# Designing a minibinder for the Clostridium ATP synthase epsilon chain

Target, the ATP synthase epsilon chain from Clostridium: MAKTFMLKILTPSKMVINEEVEKVFVNTVNGAVEFLPNHAPIIMSTVPSATIFYDKAGNKKELFTSRGVINLNNNEIMFCSDAAELVEDIDLARAEEAKERAEKRIKDSSKFDVARAQAALIRANIRIGLKKHSI

Starting binder: DDDDDDDDDVVMTAEEIQKPAKEWLHFLFGEDPKEKEKIMRKAMKKIKSEEELFALMKESEDDQDMVIILALAWLFFRRRRRRR

Structure prediction before any mutation:
Amino acid sequence: MAKTFMLKILTPSKMVINEEVEKVFVNTVNGAVEFLPNHAPIIMSTVPSATIFYDKAGNKKELFTSRGVINLNNNEIMFCSDAAELVEDIDLARAEEAKERAEKRIKDSSKFDVARAQAALIRANIRIGLKKHSI
Amino acid sequence: DDDDDDDDDVVMTAEEIQKPAKEWLHFLFGEDPKEKEKIMRKAMKKIKSEEELFALMKESEDDQDMVIILALAWLFFRRRRRRR
């Protein structure tokens, strides 16, 4: 088996992840994808998801990632995401407030963009799920 | 669509983008990032879709500095203007 590859996860404000990993599971516009070392070059769009990777020691790590772009080249993934949050950094109370707000907006299509509210609901549910079910 | 309490939908003014963009360029490229700043500003004006971003990234696959600049420009473009 090949050894590891570099995973970098960037947001507009900071580099959230910058480490060698054994594998990464990412949800893309075309479905869930597993990346292993020595993967052929590819560029893909992502959707909001719980992103899972296994570090160099084999420890499973999870984080929230949002819409973004993955550029894989030269045994390195650069994942450029609108937002990325480790589980310990997720604010459950804010995520639950965002969920409630989105649910109300979905019911009032005359005042709100329902598609945008549905997208916000999806992101909130992913954050809540990560926080409540993480180890 | 004004302020939304969803972190992913935060809109930033051009002034609000300048500081983190400069911090990123300084972090990545060190001293005298002036030319990189110019390139990033041009990219932010040029890249208006993921299709354009992908094409430029593929063209620049051997220039990791350019790939990073393009990615950051795209992230800031999304923060400055949301597409409907």
């Amino acid at each position: 088996m090949a050894k590891t590859f570099m995973l970098k996860i960037l947001t507009p404000s900071k580099m959230v992840i910058n480490e060698e990993v054994e594998k990464v599971f990412v949800n893309t516009v075309n479905g869930a994808v597993e990346f292993l070392p020595n993967h052929a070059p590819i560029i893909m769009s992502t959707v909001p998801s719980a992103t899972i990777f296994y570090d160099k020691a084999g420890n499973k790590k999870e984080l929230f990632t949002s819409r973004g772009v993955i550029n894989l080249n030269n045994n390195e993934i650069m994942f450029c995401s609108d937002a990325a949050e480790l589980v310990e950094d997720i604010d459950l109370a804010r995520a639950e407030e965002a969920k409630e707000r989105a649910e109300k907006r979905i019911k009032d299509s005359s005042k709100f963009d329902v598609a945008r509210a549905q997208a916000a609901l999806i992101r909130a549910n992913i954050r809540i799920g990560l926080k409540k079910h993480s180890i | 669509d004004d302020d939304d309490d969803d972190d992913d939908d935060v809109v930033m003014t051009a002034e609000e983008i300048q500081k983190p963009a400069k911090e990123w360029l300084h972090f990545l490229f060190g001293e005298d990032p002036k030319e990189k700043e110019k390139i990033m500003r041009k990219a932010m004006k040029k890249i208006k879709s993921e299709e354009e971003l992908f094409a430029l990234m593929k063209e620049s696959e051997d220039d990791q500095d350019m790939v990073i600049i393009l990615a950051l420009a795209w992230l800031f473009f999304r923060r400055r203007r949301r597409r409907r």

All structures and binding changes here come from computational modelling, not from measurement.

## The helical face

Problem. Binder Leu75, in helix 4, packs against target Thr11, Pro12, Cys80 and Ser81. Which way does predicted affinity move with Leu75Val?

Solution. Downward. Valine keeps Pro12 and Cys80 but loses Thr11 and Ser81, probably because it is too short to span the patch. The starting design remains the incumbent, the best so far.

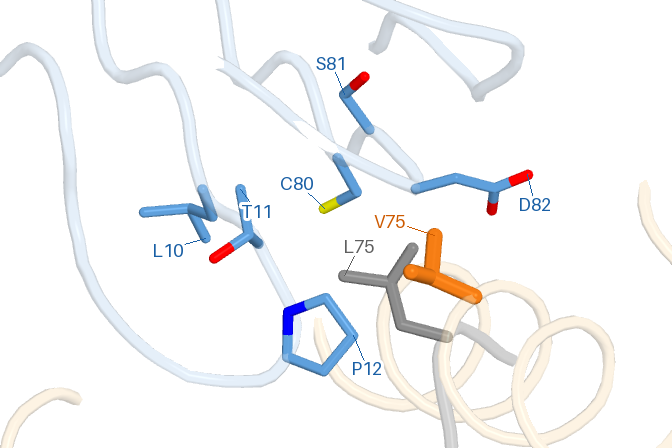
Leu75Val near target Thr11, Pro12, Cys80 and Ser81, with the old side chain gray, the new one orange and target residues blue. These views use one predicted model apiece and draw its polar contacts as dashes; the text goes by what most predictions agree on, which may be fewer bonds.

Problem. Binder Trp24, in helix 1, lies against target Leu10, Lys14 and Met15 and hydrogen-bonds to the backbone of Thr11 and Pro12. With Trp24Tyr as the only difference, would predicted binding stay the same?

Solution. No, it would increase, and this variant becomes the incumbent. Tyrosine bonds to the backbone of Thr11 and Lys14 and packs on Pro12, Ser13 and Lys14. Its hydroxyl, able to donate and accept hydrogen bonds, may suit this exposed backbone.

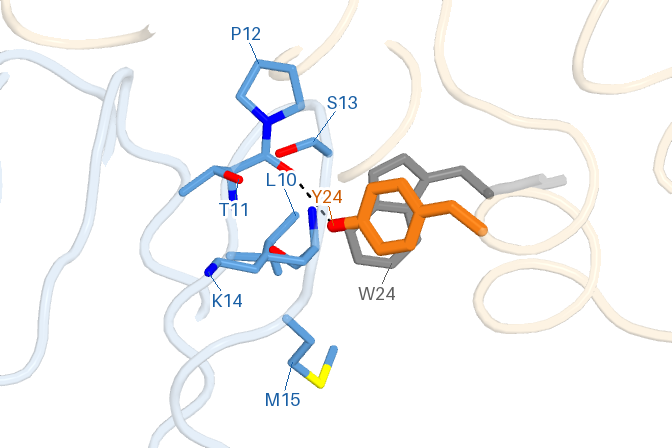
Trp24Tyr beside target residues Leu10 through Met15.

Problem. Binder Met57, in helix 3, rests on target Ile43 and Val69. What is the expected outcome of Met57Ile?

Solution. Probably much weaker binding. Isoleucine touches only Ile43, and binder Tyr24 loses its bond to target Thr11. A short, branched side chain may fit here less easily than flexible methionine.

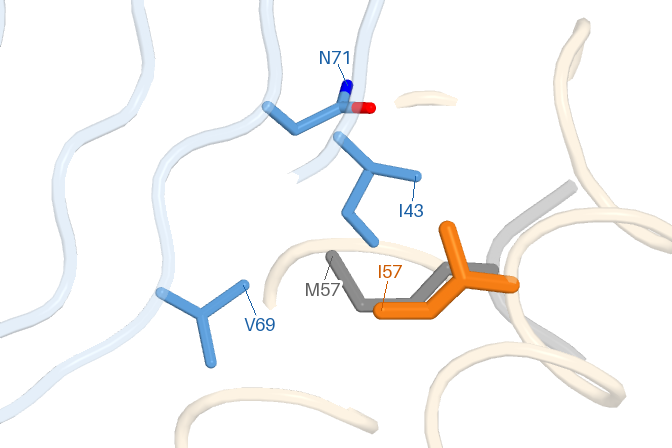
Met57Ile near target Ile43, Val69 and Asn71.

## The acidic tail and helices 1 and 2

Problem. Neither binder Asp2, in the N-terminal tail, nor Lys34, in helix 2, holds a steady target contact. Where does modelled affinity go with Asp2Glu and Lys34Asp together?

Solution. Downward. Neither new residue engages the target. Elsewhere, binder Phe27 leaves target Met15 while other contacts form, so the contacts offer no clear explanation, and neither replacement can be singled out.

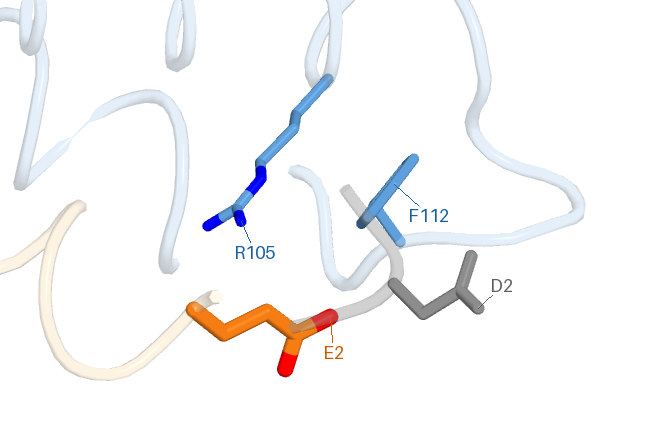
Asp2Glu near target Arg105 and Phe112, with the old binder laid onto the new pose.

Problem. In the incumbent, tail residue Asp4 has no lasting target contact. Would Asp4Tyr alone leave predicted binding unchanged?

Solution. No, it would decrease. Tyrosine packs against target Asp91, Arg94, Ala95 and Arg127 and bonds to the Asp91 backbone. However, binder Asp6 and Asp7 lose their salt bridges to target Arg101 and Arg123. Negative charge may matter more than packing beside these arginines.

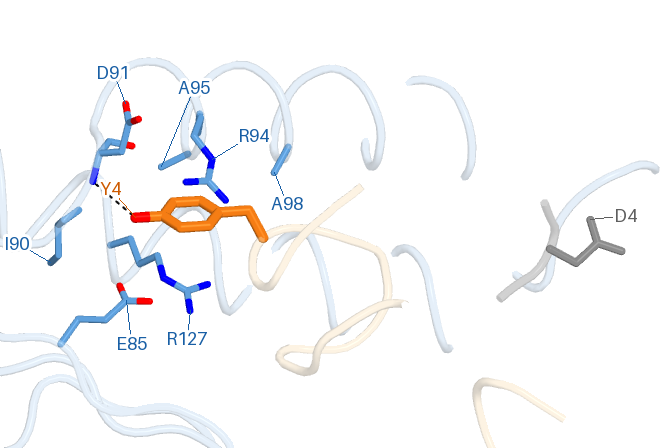
Asp4Tyr among target Asp91, Arg94, Ala95 and Arg127, with the old binder superimposed.

Problem. Binder Asp3, in the tail, grazes target Arg105, while Leu28, in helix 1, just brushes target Met15. What outcome is expected from Asp3Glu with Leu28Phe?

Solution. Probably improved binding, and both replacements enter the incumbent. The binder shifts, and Phe28 packs on target Lys8, Leu10 and Met78, while Glu3 still only grazes Arg105. The ring plausibly covers greasy strand surface that leucine missed, although this variant alone cannot divide the credit.

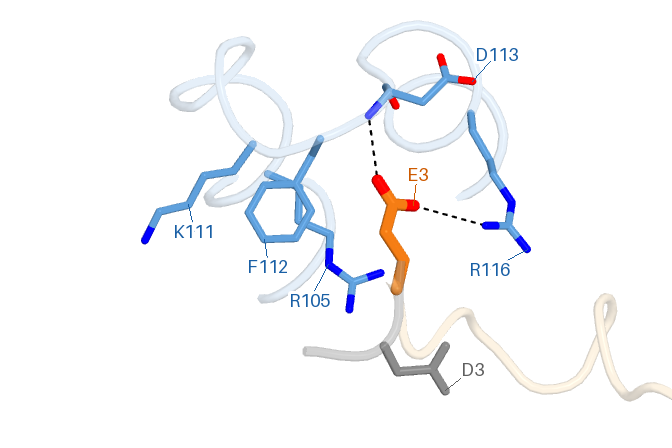
Asp3Glu near target Arg105, Phe112 and Arg116.

Problem. Binder Asp7, in the tail, makes only glancing contact with target Arg94. In which direction does Asp7Pro move predicted affinity?

Solution. Essentially nowhere, so the incumbent stays. Proline merely skims target Asp82 and Arg127, and binder Arg79 loses its bond to the Asp82 backbone. This loosely engaged position seems able to spare its charge.

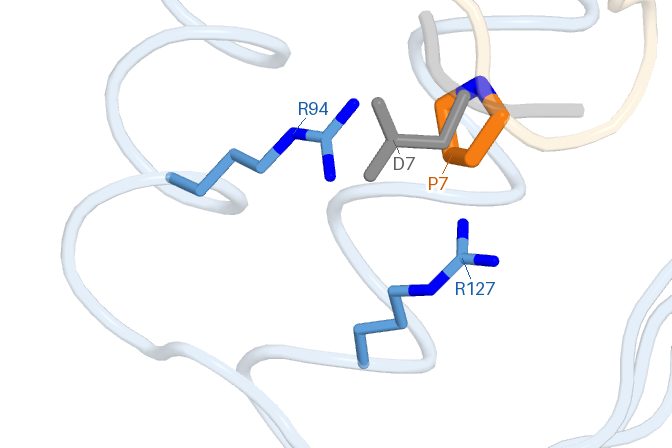
Asp7Pro near target Arg94 and Arg127.

## The aromatic residues and the tail

Problem. Binder Phe28 sits on target Lys8, Leu10 and Met78. If Phe28Leu were the only change, would computed binding hold steady?

Solution. No, it would fall sharply. Leucine keeps only Leu10. Binder Phe27 also leaves target Lys8, and binder Ala71 and Leu72 leave target Met78. Because Glu3 is still present, this variant points to Phe28 as the source of the earlier gain, perhaps by seating its neighbours too.

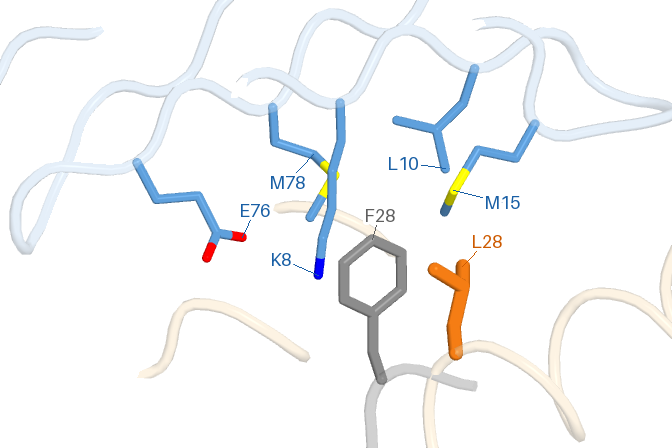
Phe28Leu near target Lys8, Leu10 and Met78.

Problem. Binder Asp5, in the tail, forms a salt bridge with target Arg116, and Phe76, in helix 4, packs on target Pro12. What is expected of Asp5Asn with Phe76Leu?

Solution. Probably greatly diminished binding. Neutral Asn5 loses the salt bridge, while Leu76 still touches Pro12. The binder moves, and its Phe27 comes off target Lys8 and Met15. The lost charge, the lost ring or both could be responsible.

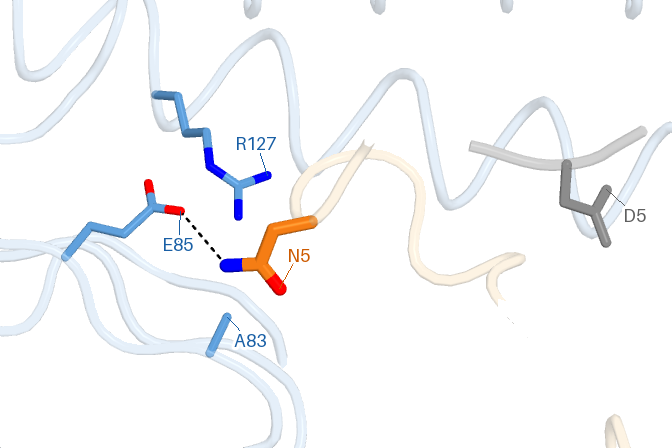
Asp5Asn near target Ala83, Glu85 and Arg127, with the old binder superimposed.

Problem. Binder Asp7 grazes target Arg94, and Phe28 covers target Lys8, Leu10 and Met78. Which way does predicted affinity go with Asp7Glu plus Phe28Leu?

Solution. Steeply downward. Glu7 gains a salt bridge to target Arg127 but sits near the like charge of target Glu85. Leu28 again holds only Leu10. Phe28Leu alone is very costly, so it likely explains the drop, and Glu7 does not rescue it.

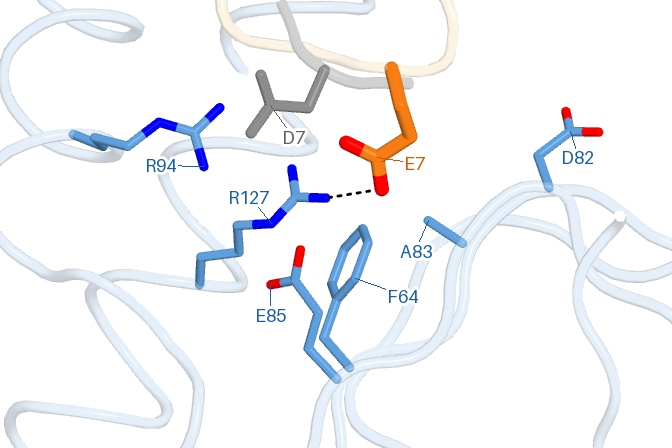
Asp7Glu near target Glu85, Arg94 and Arg127.

## Helix 4 and the target's strands

Problem. In helix 4, binder Gln64 hydrogen-bonds to target Asn73, and Leu75 packs on target Leu10, Thr11, Pro12 and Cys80. With Gln64Asp and Leu75Phe, would modelled binding remain the same?

Solution. No, it would decrease greatly. Asp64 bonds to Asn73 and Asn74, and Phe75 adds Ser81, yet binder Tyr24 stops packing on target Lys14 and Ala71 leaves target Met78. The bulkier ring may unsettle its neighbours, but the new charge could also be responsible.

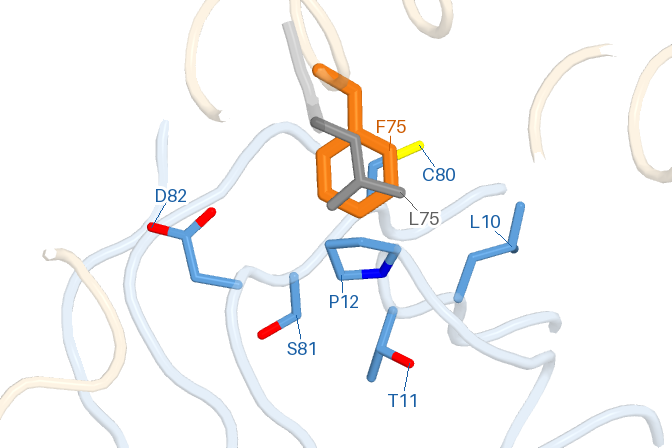
Leu75Phe near target Leu10, Thr11, Pro12, Cys80 and Ser81.

Problem. Binder Ala71, also in helix 4, touches target Met78. What is the expected result of Ala71Arg?

Solution. Probably diminished binding. Arginine keeps Met78 and packs and hydrogen-bonds with target Asn71, but binder Ile68 loses Met78. A long, charged side chain probably crowds this largely nonpolar spot.

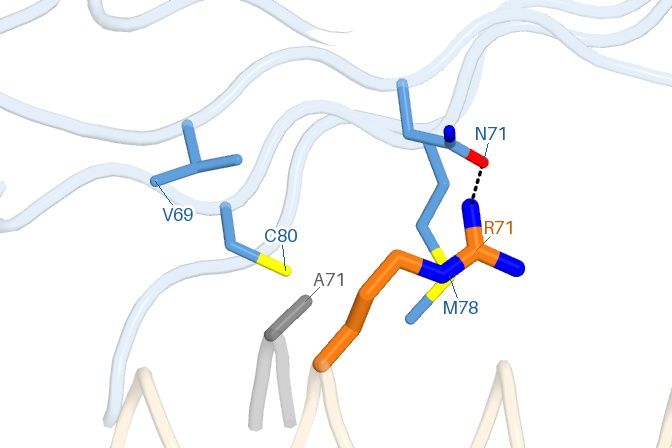
Ala71Arg among target Val69, Asn71, Met78 and Cys80.

Problem. Binder Phe28 contacts target Lys8, Leu10 and Met78, and Ile68, in helix 4, shares Met78. How does predicted affinity move with Phe28Val and Ile68Met?

Solution. Far downward. The binder shifts, leaving Val28 only faintly touching target Met15, although Met68 reaches both Leu10 and Met78. The replacements are not separated, but the result fits a need for a large ring at position 28.

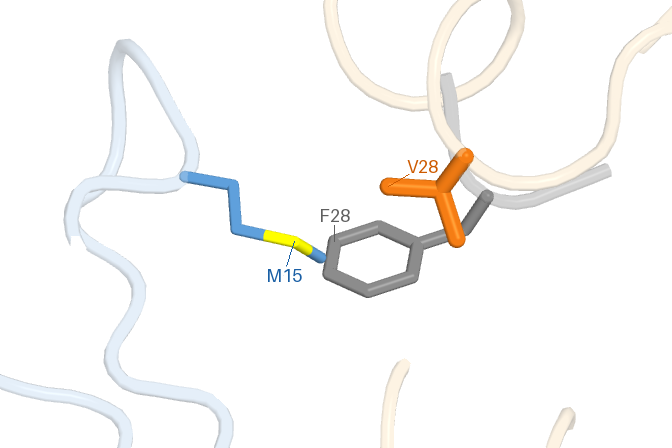
Phe28Val near target Met15, with the old binder superimposed.

## Around the target's Pro12 loop

Problem. Binder Tyr24 packs on target Leu10, Lys14 and Met15 and bonds to the backbone of Thr11, Lys14 and Met15. Binder Glu50, in helix 3, hydrogen-bonds to target Ser45. Would Tyr24Trp with Glu50Asp leave predicted binding as it is?

Solution. Yes, roughly, and the incumbent stays. Tryptophan keeps the packing and bonds to the backbone of Thr11 and Pro12, while Asp50 trades Ser45 for a salt bridge with target Arg67. That bridge may offset losing tyrosine, or the two rings may serve equally well in this background.

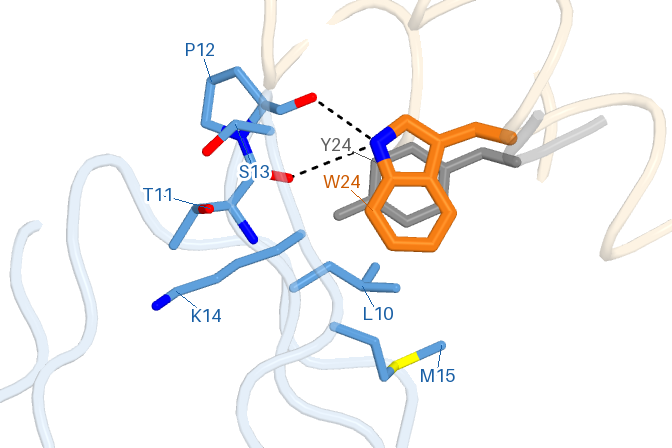
Tyr24Trp beside target residues Leu10 through Met15.

Problem. Binder Phe76 rests on target Pro12. What outcome is expected from Phe76Leu alone?

Solution. Probably much poorer binding. Leucine still touches Pro12, but binder Tyr24 loses its bonds to the backbone of target Thr11 and Lys14. Aromatic rings stack well on proline, and this one may help position the binder. The replacement could by itself account for the earlier loss alongside Asp5Asn.

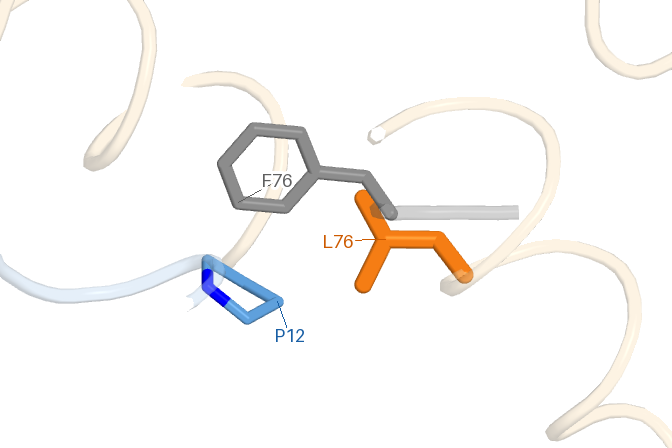
Phe76Leu beside target Pro12.

Problem. Binder Gly30, in the loop after helix 1, has no steady target contact. Which direction does computed affinity take with Gly30Ser?

Solution. Sharply downward. Serine makes no steady contact either, but the binder shifts and its Phe28 loses target Lys8 and Met78. Glycine permits backbone angles that other residues resist, so it may shape the turn that places Phe28.

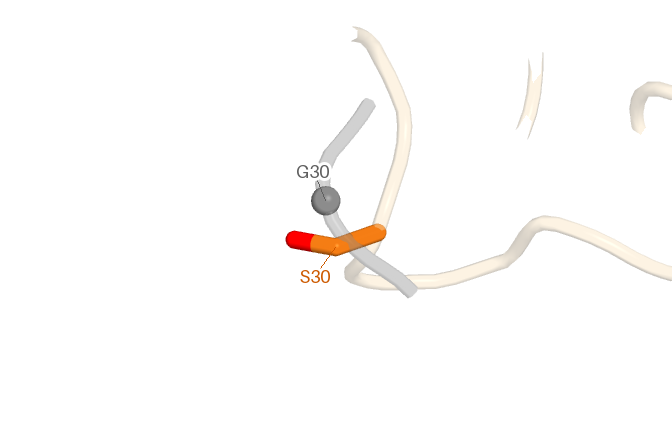
Gly30Ser, with the old binder superimposed and no target residue close enough to draw.

Problem. Binder Glu23, in helix 1, makes no lasting contact with the target. If Glu23Arg were the only difference, would predicted binding be the same?

Solution. No, it would increase, making this variant the incumbent. Arginine only brushes target Ser13, while binder Trp74 gains packing on target Cys80. These modest changes do not clearly explain the gain.

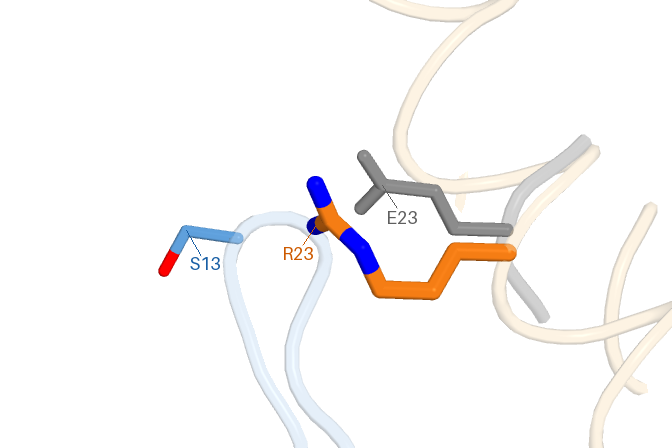
Glu23Arg near target Ser13.

## The whole interface

The best design carries Asp3Glu, Glu23Arg, Trp24Tyr and Leu28Phe. It is predicted to bind far better than the start, with a confidently modelled interface.

Final binder: DDEDDDDDDVVMTAEEIQKPAKRYLHFFFGEDPKEKEKIMRKAMKKIKSEEELFALMKESEDDQDMVIILALAWLFFRRRRRRR

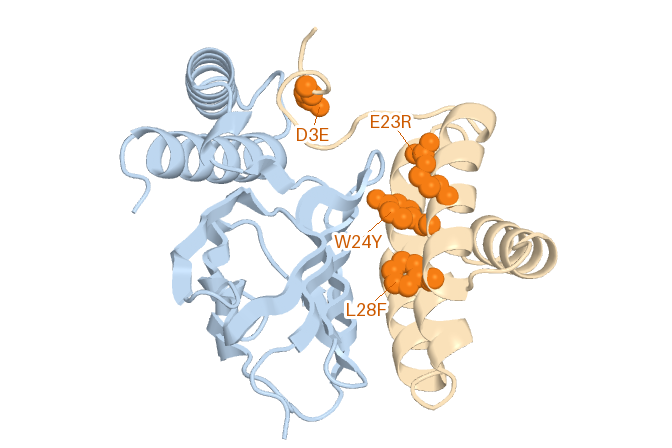
The final complex, with the target pale blue, the binder pale orange and side chains that differ from the start as orange spheres.

The predictions favor a binder that covers the target's nonpolar strand surface and the Pro12 loop with well-fitted side chains. They favor phenylalanine at binder position 28, over target Leu10 and Met78, and at 76, against target Pro12. Position 24 suits an aromatic residue that can hydrogen-bond to the target backbone, with some preference for tyrosine. Binder Leu75 spans target Pro12 and Cys80, small Ala71 sits against target Met78, and Met57, alongside the untested Phe54, covers the patch around target Val69.

At the edges, the predictions favor glycine at 30, arginine at 23 and an acidic tail, whose Glu3, Asp8 and Asp9 pair with target Arg105, Arg116, Arg123 and Arg127. They disfavor smaller side chains at 28, 75 and 76, isoleucine at 57, arginine at 71 and serine at 30. Added contacts that cost neighbouring residues theirs, as with tyrosine at 4, are also best avoided.